# Mutating a minibinder against a lipocalin-like protein

The target is a lipocalin-like domain-containing protein from Alphaproteobacteria.

Target sequence: MRMDPPRRWFTTGAAALAYLTAFGVAYAQPSFADIAGAWAGSTTNDVKLDLFISADGRYVLRFLTGPGGGSIPRGLAAWNGDVVVLKYGDTEISLTKSTDGKLVGPYESPRGKGSITFIRK

Starting minibinder: MTEAEEILIRLISEIAAFAFVLKKIAEDGGKKVTPKTIKDLKEMYKEIYKVFIEFVKQVKKELEESENQ

In silico complex, binder last:
Amino acid sequence: MRMDPPRRWFTTGAAALAYLTAFGVAYAQPSFADIAGAWAGSTTNDVKLDLFISADGRYVLRFLTGPGGGSIPRGLAAWNGDVVVLKYGDTEISLTKSTDGKLVGPYESPRGKGSITFIRK
Amino acid sequence: MTEAEEILIRLISEIAAFAFVLKKIAEDGGKKVTPKTIKDLKEMYKEIYKVFIEFVKQVKKELEESENQ
């Protein structure tokens, strides 16, 4: 007799999570919907990072290279005019959506300053 | 929108962020996984669990209120 509810809900849960990942940003309706989704970024010092923003403004960054490589900062985005601001710890990133669909702008941290360009992925 | 629906939207967004990070780690073969990465992933999971519990509590509360009206 096989009565394995945990195995079946794990399979269903994994499928639902994958499905929500594919559609999550498309169905959210708060003020960050236009910039929601996955972005690949680089800094003027060639530091590579990933960004994910949900439509409700929650974001996660993942640094691939540079001094902070392997870290996963996260927080809540905020609008300042037409600039979206990401703050975590003592770091601030300010991004504007360009007409070609990139997110571009300065970052400032205790470790340095520069500019980041994100391309939608 | 009900309070339970608001919590559910938050839960979905946090799960999506966690899945995104896991997908990116898998894509690069775990090359940049450090003790900080593991700590950060554990914190993300703990927050997801906390929000899930809050969602379940709120659904139960709203069902009880519906039965009393």
């Amino acid at each position: 007799m096989r009565m394995d509810p945990p195995r079946r809900w794990f399979t269903t849960g994994a499928a639902a999570l994958a499905y929500l990942t594919a559609f999550g940003v498309a169905y959210a309706q708060p003020s960050f919907a236009d910039i929601a989704g996955a972005w690949a970024g680089s800094t003027t010092n060639d530091v590579k990072l990933d960004l994910f923003i949900s439509a409700d403004g929650r974001y996660v960054l993942r640094f691939l290279t540079g001094p902070g490589g392997g870290s996963i900062p996260r927080g809540l985005a905020a609008w300042n005019g037409d600039v979206v601001v990401l703050k975590y710890g003592d770091t601030e990133i300010s991004l504007t959506k360009s007409t070609d669909g990139k997110l571009v702008g300065p970052y400032e941290s205790p470790r340095g300053k520069g500019s980041i360009t994100f391309i939608r992925k | 929108m009900t309070e339970a629906e608001e919590i559910l939207i938050r839960l979905i967004s946090e799960i999506a962020a966690f899945a995104f990070v896991l997908k990116k780690i898998a894509e690069d073969g775990g090359k940049k996984v450090t003790p900080k990465t593991i700590k950060d992933l554990k914190e993300m999971y703990k927050e997801i669990y906390k929000v899930f519990i809050e969602f379940v509590k709120q659904v139960k509360k709203e069902l009880e209120e519906s039965e009393n009206q």

Every structure and change in binding described here is computed, not measured.

## Round 1: I9V and E14Q

If I9V and E14Q were the only differences from the starting design, would binding stay the same?

Prediction: No, it would drop sharply.

On the binder's first helix, Ile9 only grazes target Asp56, while Glu14 forms a salt bridge with target Arg58. The variant has no reliable pose. Neutral glutamine cannot keep that charge pairing, a plausible cause, though neither mutation is tested alone.

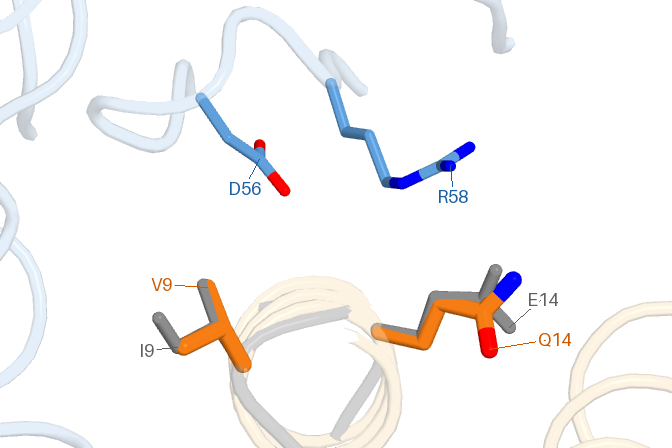
I9V and E14Q near target Asp56 and Arg58, with old side chains gray, new ones orange and target residues blue. Throughout, dashed lines are the polar contacts of just the one model drawn; the text follows the consensus of the predictions, so the two can differ.

## Round 2: S13T and L41F

Would S13T with L41F hurt the binder's grip?

Prediction: Yes, it would weaken binding.

Binder Ser13 hydrogen-bonds to target Asp56, whereas threonine rests against target Ser54 instead. On the second helix, Phe41 meets target Ile72 as leucine did. The pose shifts, perhaps to accommodate the added bulk.

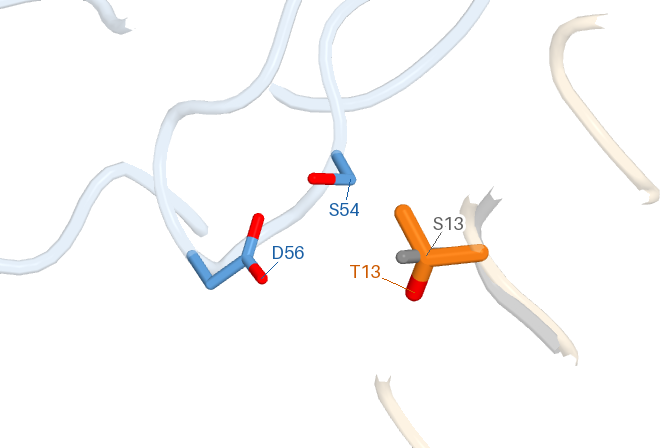
S13T beside target Ser54 and Asp56.

## Round 3: F20A and T34R

Would the F20A, T34R variant bind better or worse than the running best?

Prediction: Much worse.

Binder Phe20 covers target Ala38, Asp50, Leu51 and Phe52, while Thr34, in the loop between the helices, skims target Gly69 and Gly70. No convincing complex emerges. Removing the ring probably leaves a gap over the target's strands, though the arginine may also interfere.

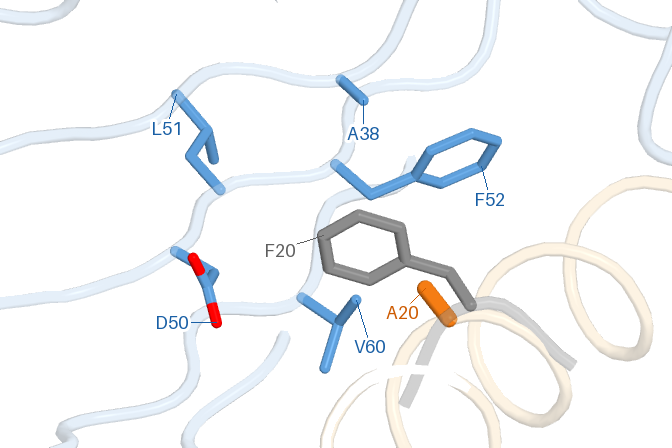
F20A with target Ala38, Asp50, Leu51, Phe52 and Val60.

## Round 4: V21F and M44I

How does V21F with M44I compare with the running best in affinity?

Prediction: It falls far short.

Binder Val21 sits against target Val60 and Ile72, and Met44 lies along target Arg74. The variant cannot be placed with confidence. Phenylalanine may crowd the valine's site, and branched isoleucine may lack methionine's reach.

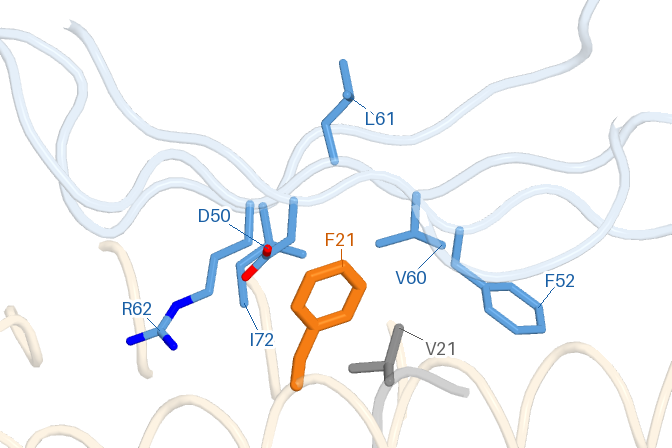
V21F among target Phe52, Val60, Arg62 and Ile72.

## Round 5: F20Y, I25V and V59A

Is the combined effect of F20Y, I25V and V59A enhancing, neutral or detrimental?

Prediction: Detrimental.

Binder Tyr20 keeps target Ala38 and Phe52 but loses Asp50 and Leu51, so its hydroxyl may fit poorly. Binder position 25 still only brushes target Arg62, and position 59 stays off the interface. Binder Lys24 also leaves target Asp50, although binder Thr37 gains a backbone hydrogen bond with target Gly70.

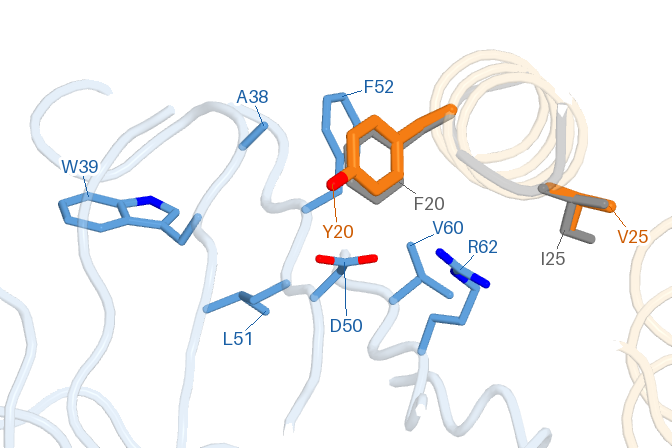
F20Y and I25V near target Ala38, Asp50, Phe52 and Arg62.

## Round 6: A19G and K24N

Is the A19G, K24N variant likely to gain or lose affinity?

Prediction: Likely to lose it.

Binder Lys24 leans on target Asp50 and Arg62, and asparagine adds hydrogen bonds to both, so these contacts don't explain the loss. Binder position 19 makes no lasting target contact, but glycine there could destabilize the first helix.

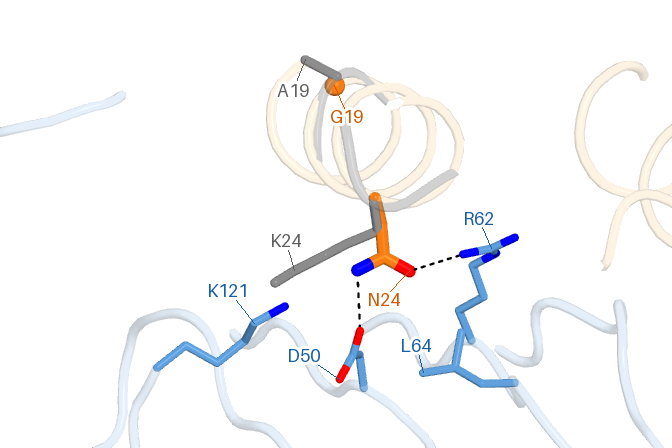
K24N and A19G, with target Asp50, Arg62, Leu64 and Lys121.

## Round 7: S13T and M44Y

With only S13T and M44Y changed, would binding stay the same?

Prediction: No, it would decrease.

Binder Thr13 again lacks serine's hydrogen bond to target Asp56. Tyr44 keeps methionine's contact with target Arg74 and adds Val60, but binder Ala16 and Ala17 lose target Phe52 and Val60, respectively. The ring may be propping the first helix away.

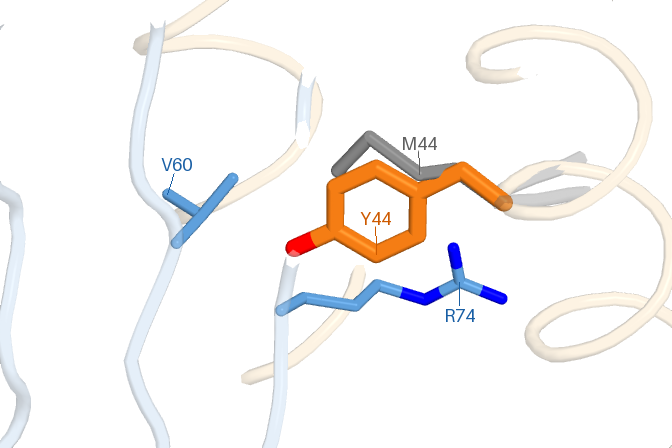
M44Y beside target Val60 and Arg74.

## Round 8: I15R and D28M

Would I15R with D28M loosen the binder's hold?

Prediction: Yes, severely.

Binder Ile15 has no stable target contact, while Asp28 forms a salt bridge with target Arg62. No dependable pose remains. Methionine cannot pair with that charge, and arginine at 15 might disturb the binder's own packing.

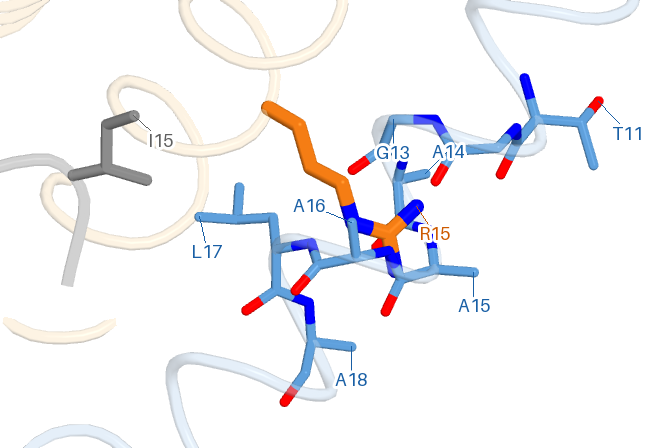
I15R with the target stretch from Thr11 to Ala18.

## Round 9: V21M, K24W and K36N

Would V21M, K24W and K36N together bind better or worse than the running best?

Prediction: Worse.

Binder Met21 adds target Arg62 to valine's contacts, and Trp24 extends beyond lysine's to target Leu51 and Phe52. However, the pose moves and binder Phe20 loses target Leu51. Binder position 36 trades packing on target Ser71 for a faint touch on Gly70. The larger side chains may displace good contacts.

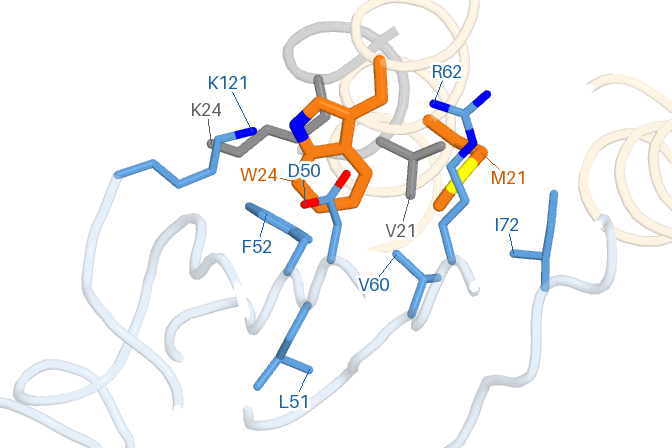
K24W and V21M against target Asp50, Phe52, Val60 and Arg62.

## Round 10: A17L and Q69N

How does A17L with Q69N compare with the running best in affinity?

Prediction: It outperforms it.

On the first helix, Ala17 reaches only target Val60. Leucine also meets target Phe52, Arg58 and Tyr59, apparently filling spare room over the strands. The binder's terminal position 69 stays clear of the target, so leucine is the likelier cause, though it isn't isolated. Both mutations carry forward.

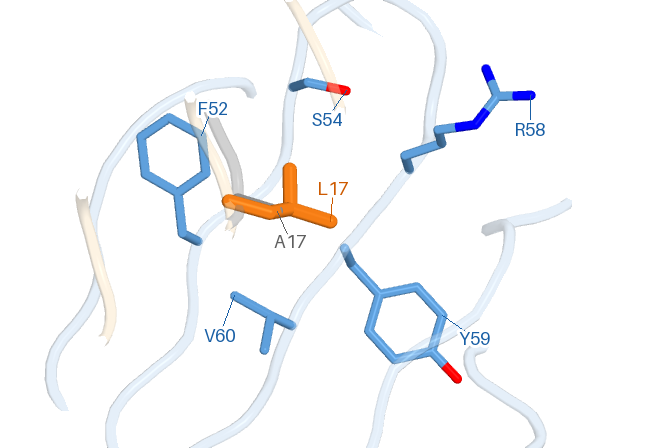
A17L among target Phe52, Arg58, Tyr59 and Val60.

## Round 11: E43L and M44V

Are E43L and M44V together enhancing, neutral or detrimental?

Prediction: Strongly detrimental.

In the running best, binder Glu43 makes a backbone hydrogen bond with target Arg74, and Met44 touches target Val60 and Arg74. The variant finds no trustworthy pose. Losing an acid near the arginine could matter, as could shortening the methionine.

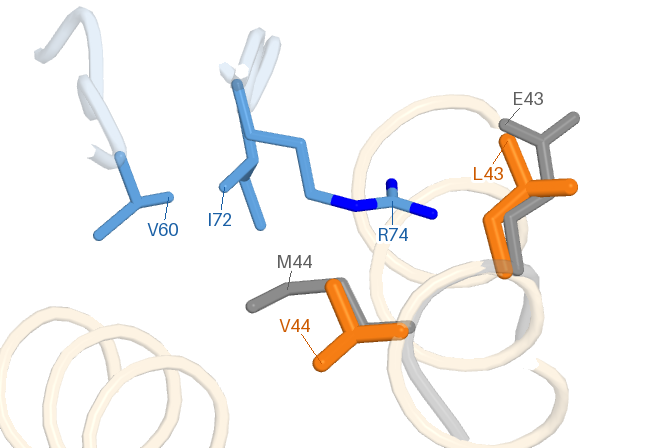
M44V and E43L near target Val60, Ile72 and Arg74.

## Round 12: L17D and E43K

Is the L17D, E43K variant likely to gain or lose affinity?

Prediction: Likely to lose a great deal.

No credible pose is found. Aspartate would put a charge where binder Leu17 covers target Phe52 and Val60, and lysine would replace binder Glu43 with a positive charge beside target Arg74. Either could be costly.

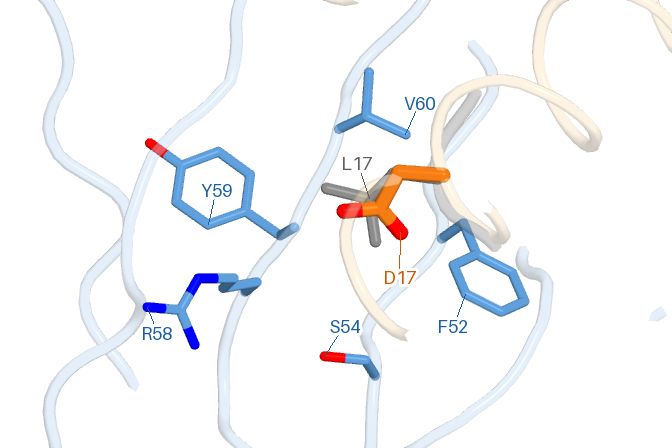
L17D with target Phe52, Arg58, Tyr59 and Val60.

## Round 13: E6R and T37S

If only E6R and T37S were changed, would binding stay the same?

Prediction: No, it would increase.

Binder Thr37 hydrogen-bonds to the backbone of target Gly70 and touches Ile72. Serine gives up Ile72 but keeps that bond and adds a backbone-to-backbone one with Gly70, perhaps by sitting closer to the glycine-rich loop. Binder position 6 has no regular target contact either way, though its charge reversal could contribute. Both mutations are kept.

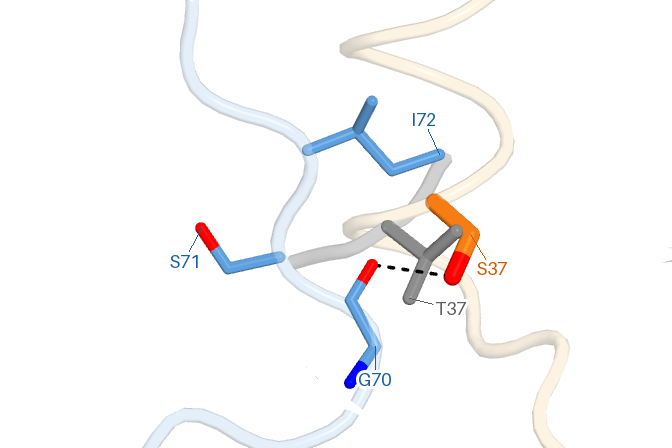
T37S beside target Gly70, Ser71 and Ile72.

## Round 14: R10D and D40M

Would R10D with D40M hurt the binder's grip?

Prediction: Yes, it would weaken greatly.

Binder Arg10 lies against target Arg58 despite their like charges, and Asp40 hydrogen-bonds to the backbone of target Ile72. The variant's placement is uncertain. Aspartate at 10 looks complementary but gives up arginine's long packing surface, and methionine is a poor substitute for a hydrogen-bonding acid.

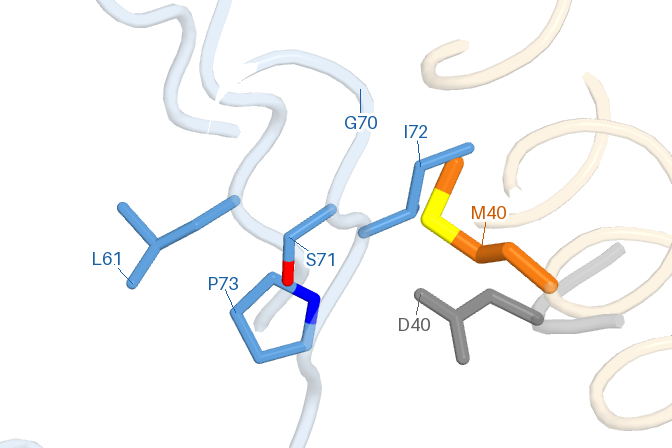
D40M near target Gly70, Ser71, Ile72 and Pro73.

## Round 15: E5Q, K24S and K36Q

Would the E5Q, K24S, K36Q variant bind better or worse than the running best?

Prediction: Better.

Binder Ser24 replaces lysine's packing with hydrogen bonds to target Asp50 and Arg62. Gln36 adds target Gly70 to its Ser71 contact, and Gln5 stays off the interface. Binder Glu27 gains a salt bridge with target Lys121, although binder Ser37 and Glu43 lose backbone hydrogen bonds.

Asparagine at 24 bonded similarly in a variant that fared worse, so those bonds alone guarantee nothing. All three mutations carry forward.

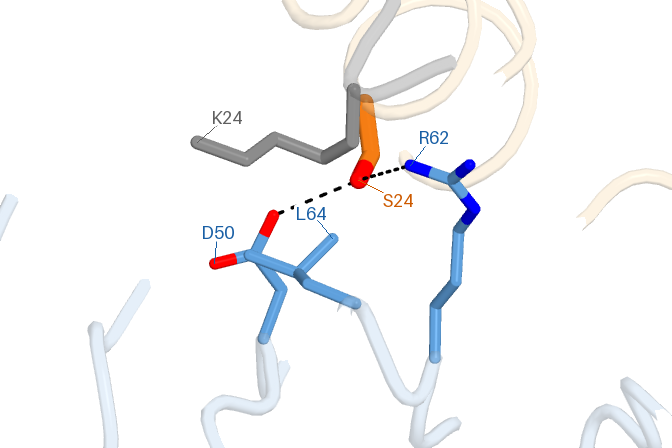
K24S with target Asp50, Arg62 and Leu64.

## Round 16: Q5L, D40L and L63Y

How do Q5L, D40L and L63Y together compare with the running best in affinity?

Prediction: They fall far short.

Binder Leu40 touches target Val60 and Ile72 but loses aspartate's hydrogen bond to the Ile72 backbone and salt bridge with Arg74. Binder Leu5 and Tyr63, at previously noncontacting positions, only graze the target. The pose shifts, and binder Glu14 switches from target Arg58 to Arg74, suggesting Asp40 helps hold the binder in register.

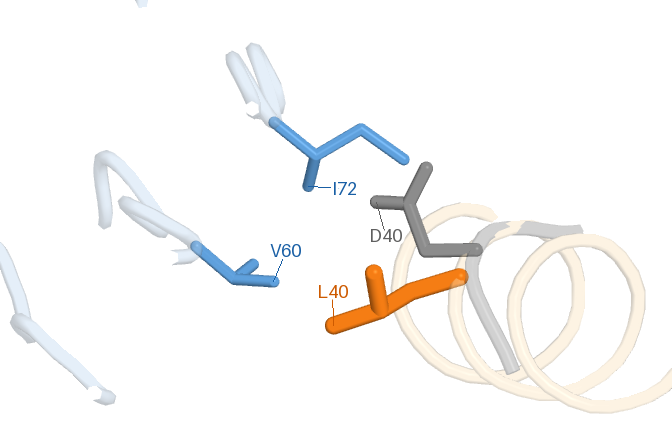
D40L beside target Val60 and Ile72.

## Round 17: L8N, R10A and I25V

Is the effect of L8N, R10A and I25V enhancing, neutral or detrimental?

Prediction: Highly detrimental.

Binder Arg10 rests on target Arg58, and Ile25 now rests on target Arg62. Shortening both probably sacrifices packing, while replacing Leu8, which is off the interface, may weaken the helix. Without a reliable pose, the cause stays open.

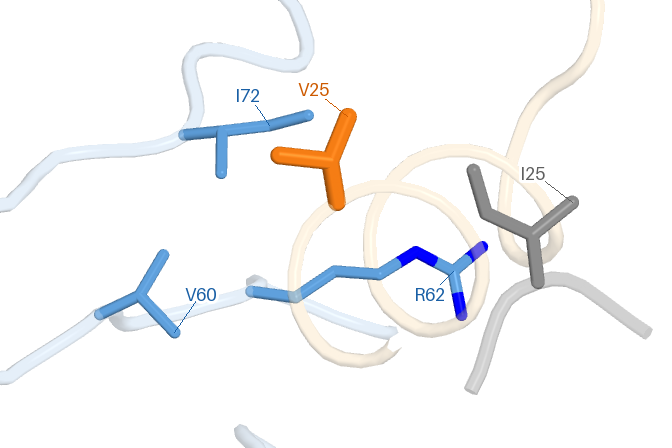
I25V near target Val60, Arg62 and Ile72.

## Round 18: S13N and M44E

Is the S13N, M44E variant likely to gain or lose affinity?

Prediction: Likely to lose it.

Binder Asn13 keeps the hydrogen bond to target Asp56 and adds contact with Ser54. Glu44 forms a salt bridge with target Arg74 but gives up Val60, and binder Asp40 loses its own bridge to Arg74. The two acids may compete for that arginine.

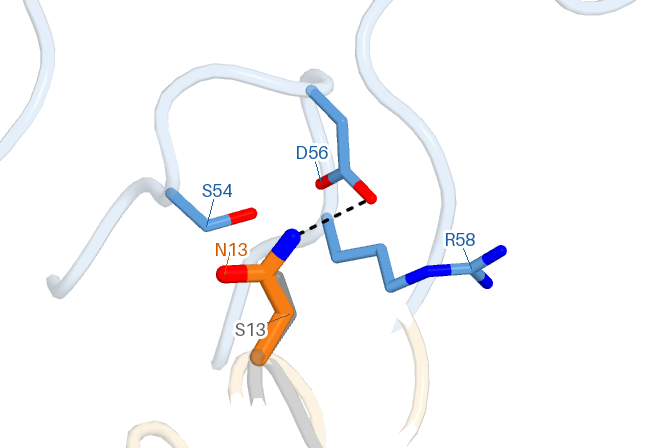
S13N with target Ser54, Asp56 and Arg58.

## What this target wants

The best design comes from round 15 and is predicted to bind far better than the start, with a confidently modelled interface. It carries E5Q, E6R, A17L, K24S, K36Q, T37S and Q69N.

Final sequence: MTEAQRILIRLISEIALFAFVLKSIAEDGGKKVTPQSIKDLKEMYKEIYKVFIEFVKQVKKELEESENN

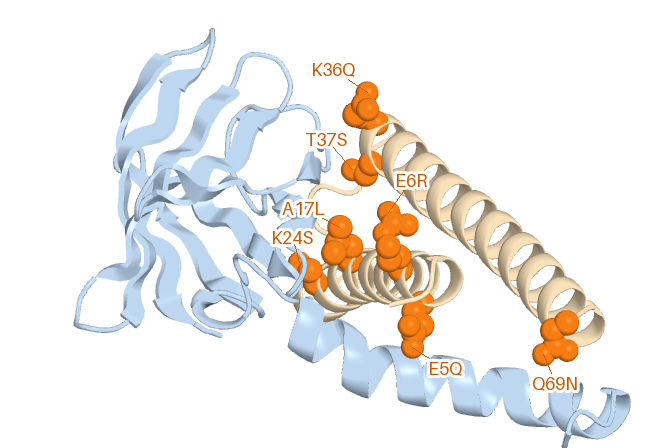
The whole final complex, with the target pale blue, the binder pale orange and side chains that differ from the start as orange spheres.

The predictions favor a closely fitted hydrophobic center over target Phe52, Val60 and Ile72, made of binder Leu17, Phe20, Val21, Leu41 and a flexible Met44. Around it, they favor acids facing the target's arginines: binder Glu14 for Arg58, Asp28 for Arg62, and Asp40 and Glu43 for Arg74. Small hydrogen-bonding serines suit binder positions 13, 24 and 37, facing target Asp56, Asp50 and Arg62, and the Gly70 backbone, respectively.

They disfavor added aromatic bulk at binder positions 21, 24, 41 and 44, charge at 17, trimming Arg10, Phe20 or Ile25, and swapping those acids for uncharged or basic residues. Because every round combines mutations, each single-position preference remains an inference.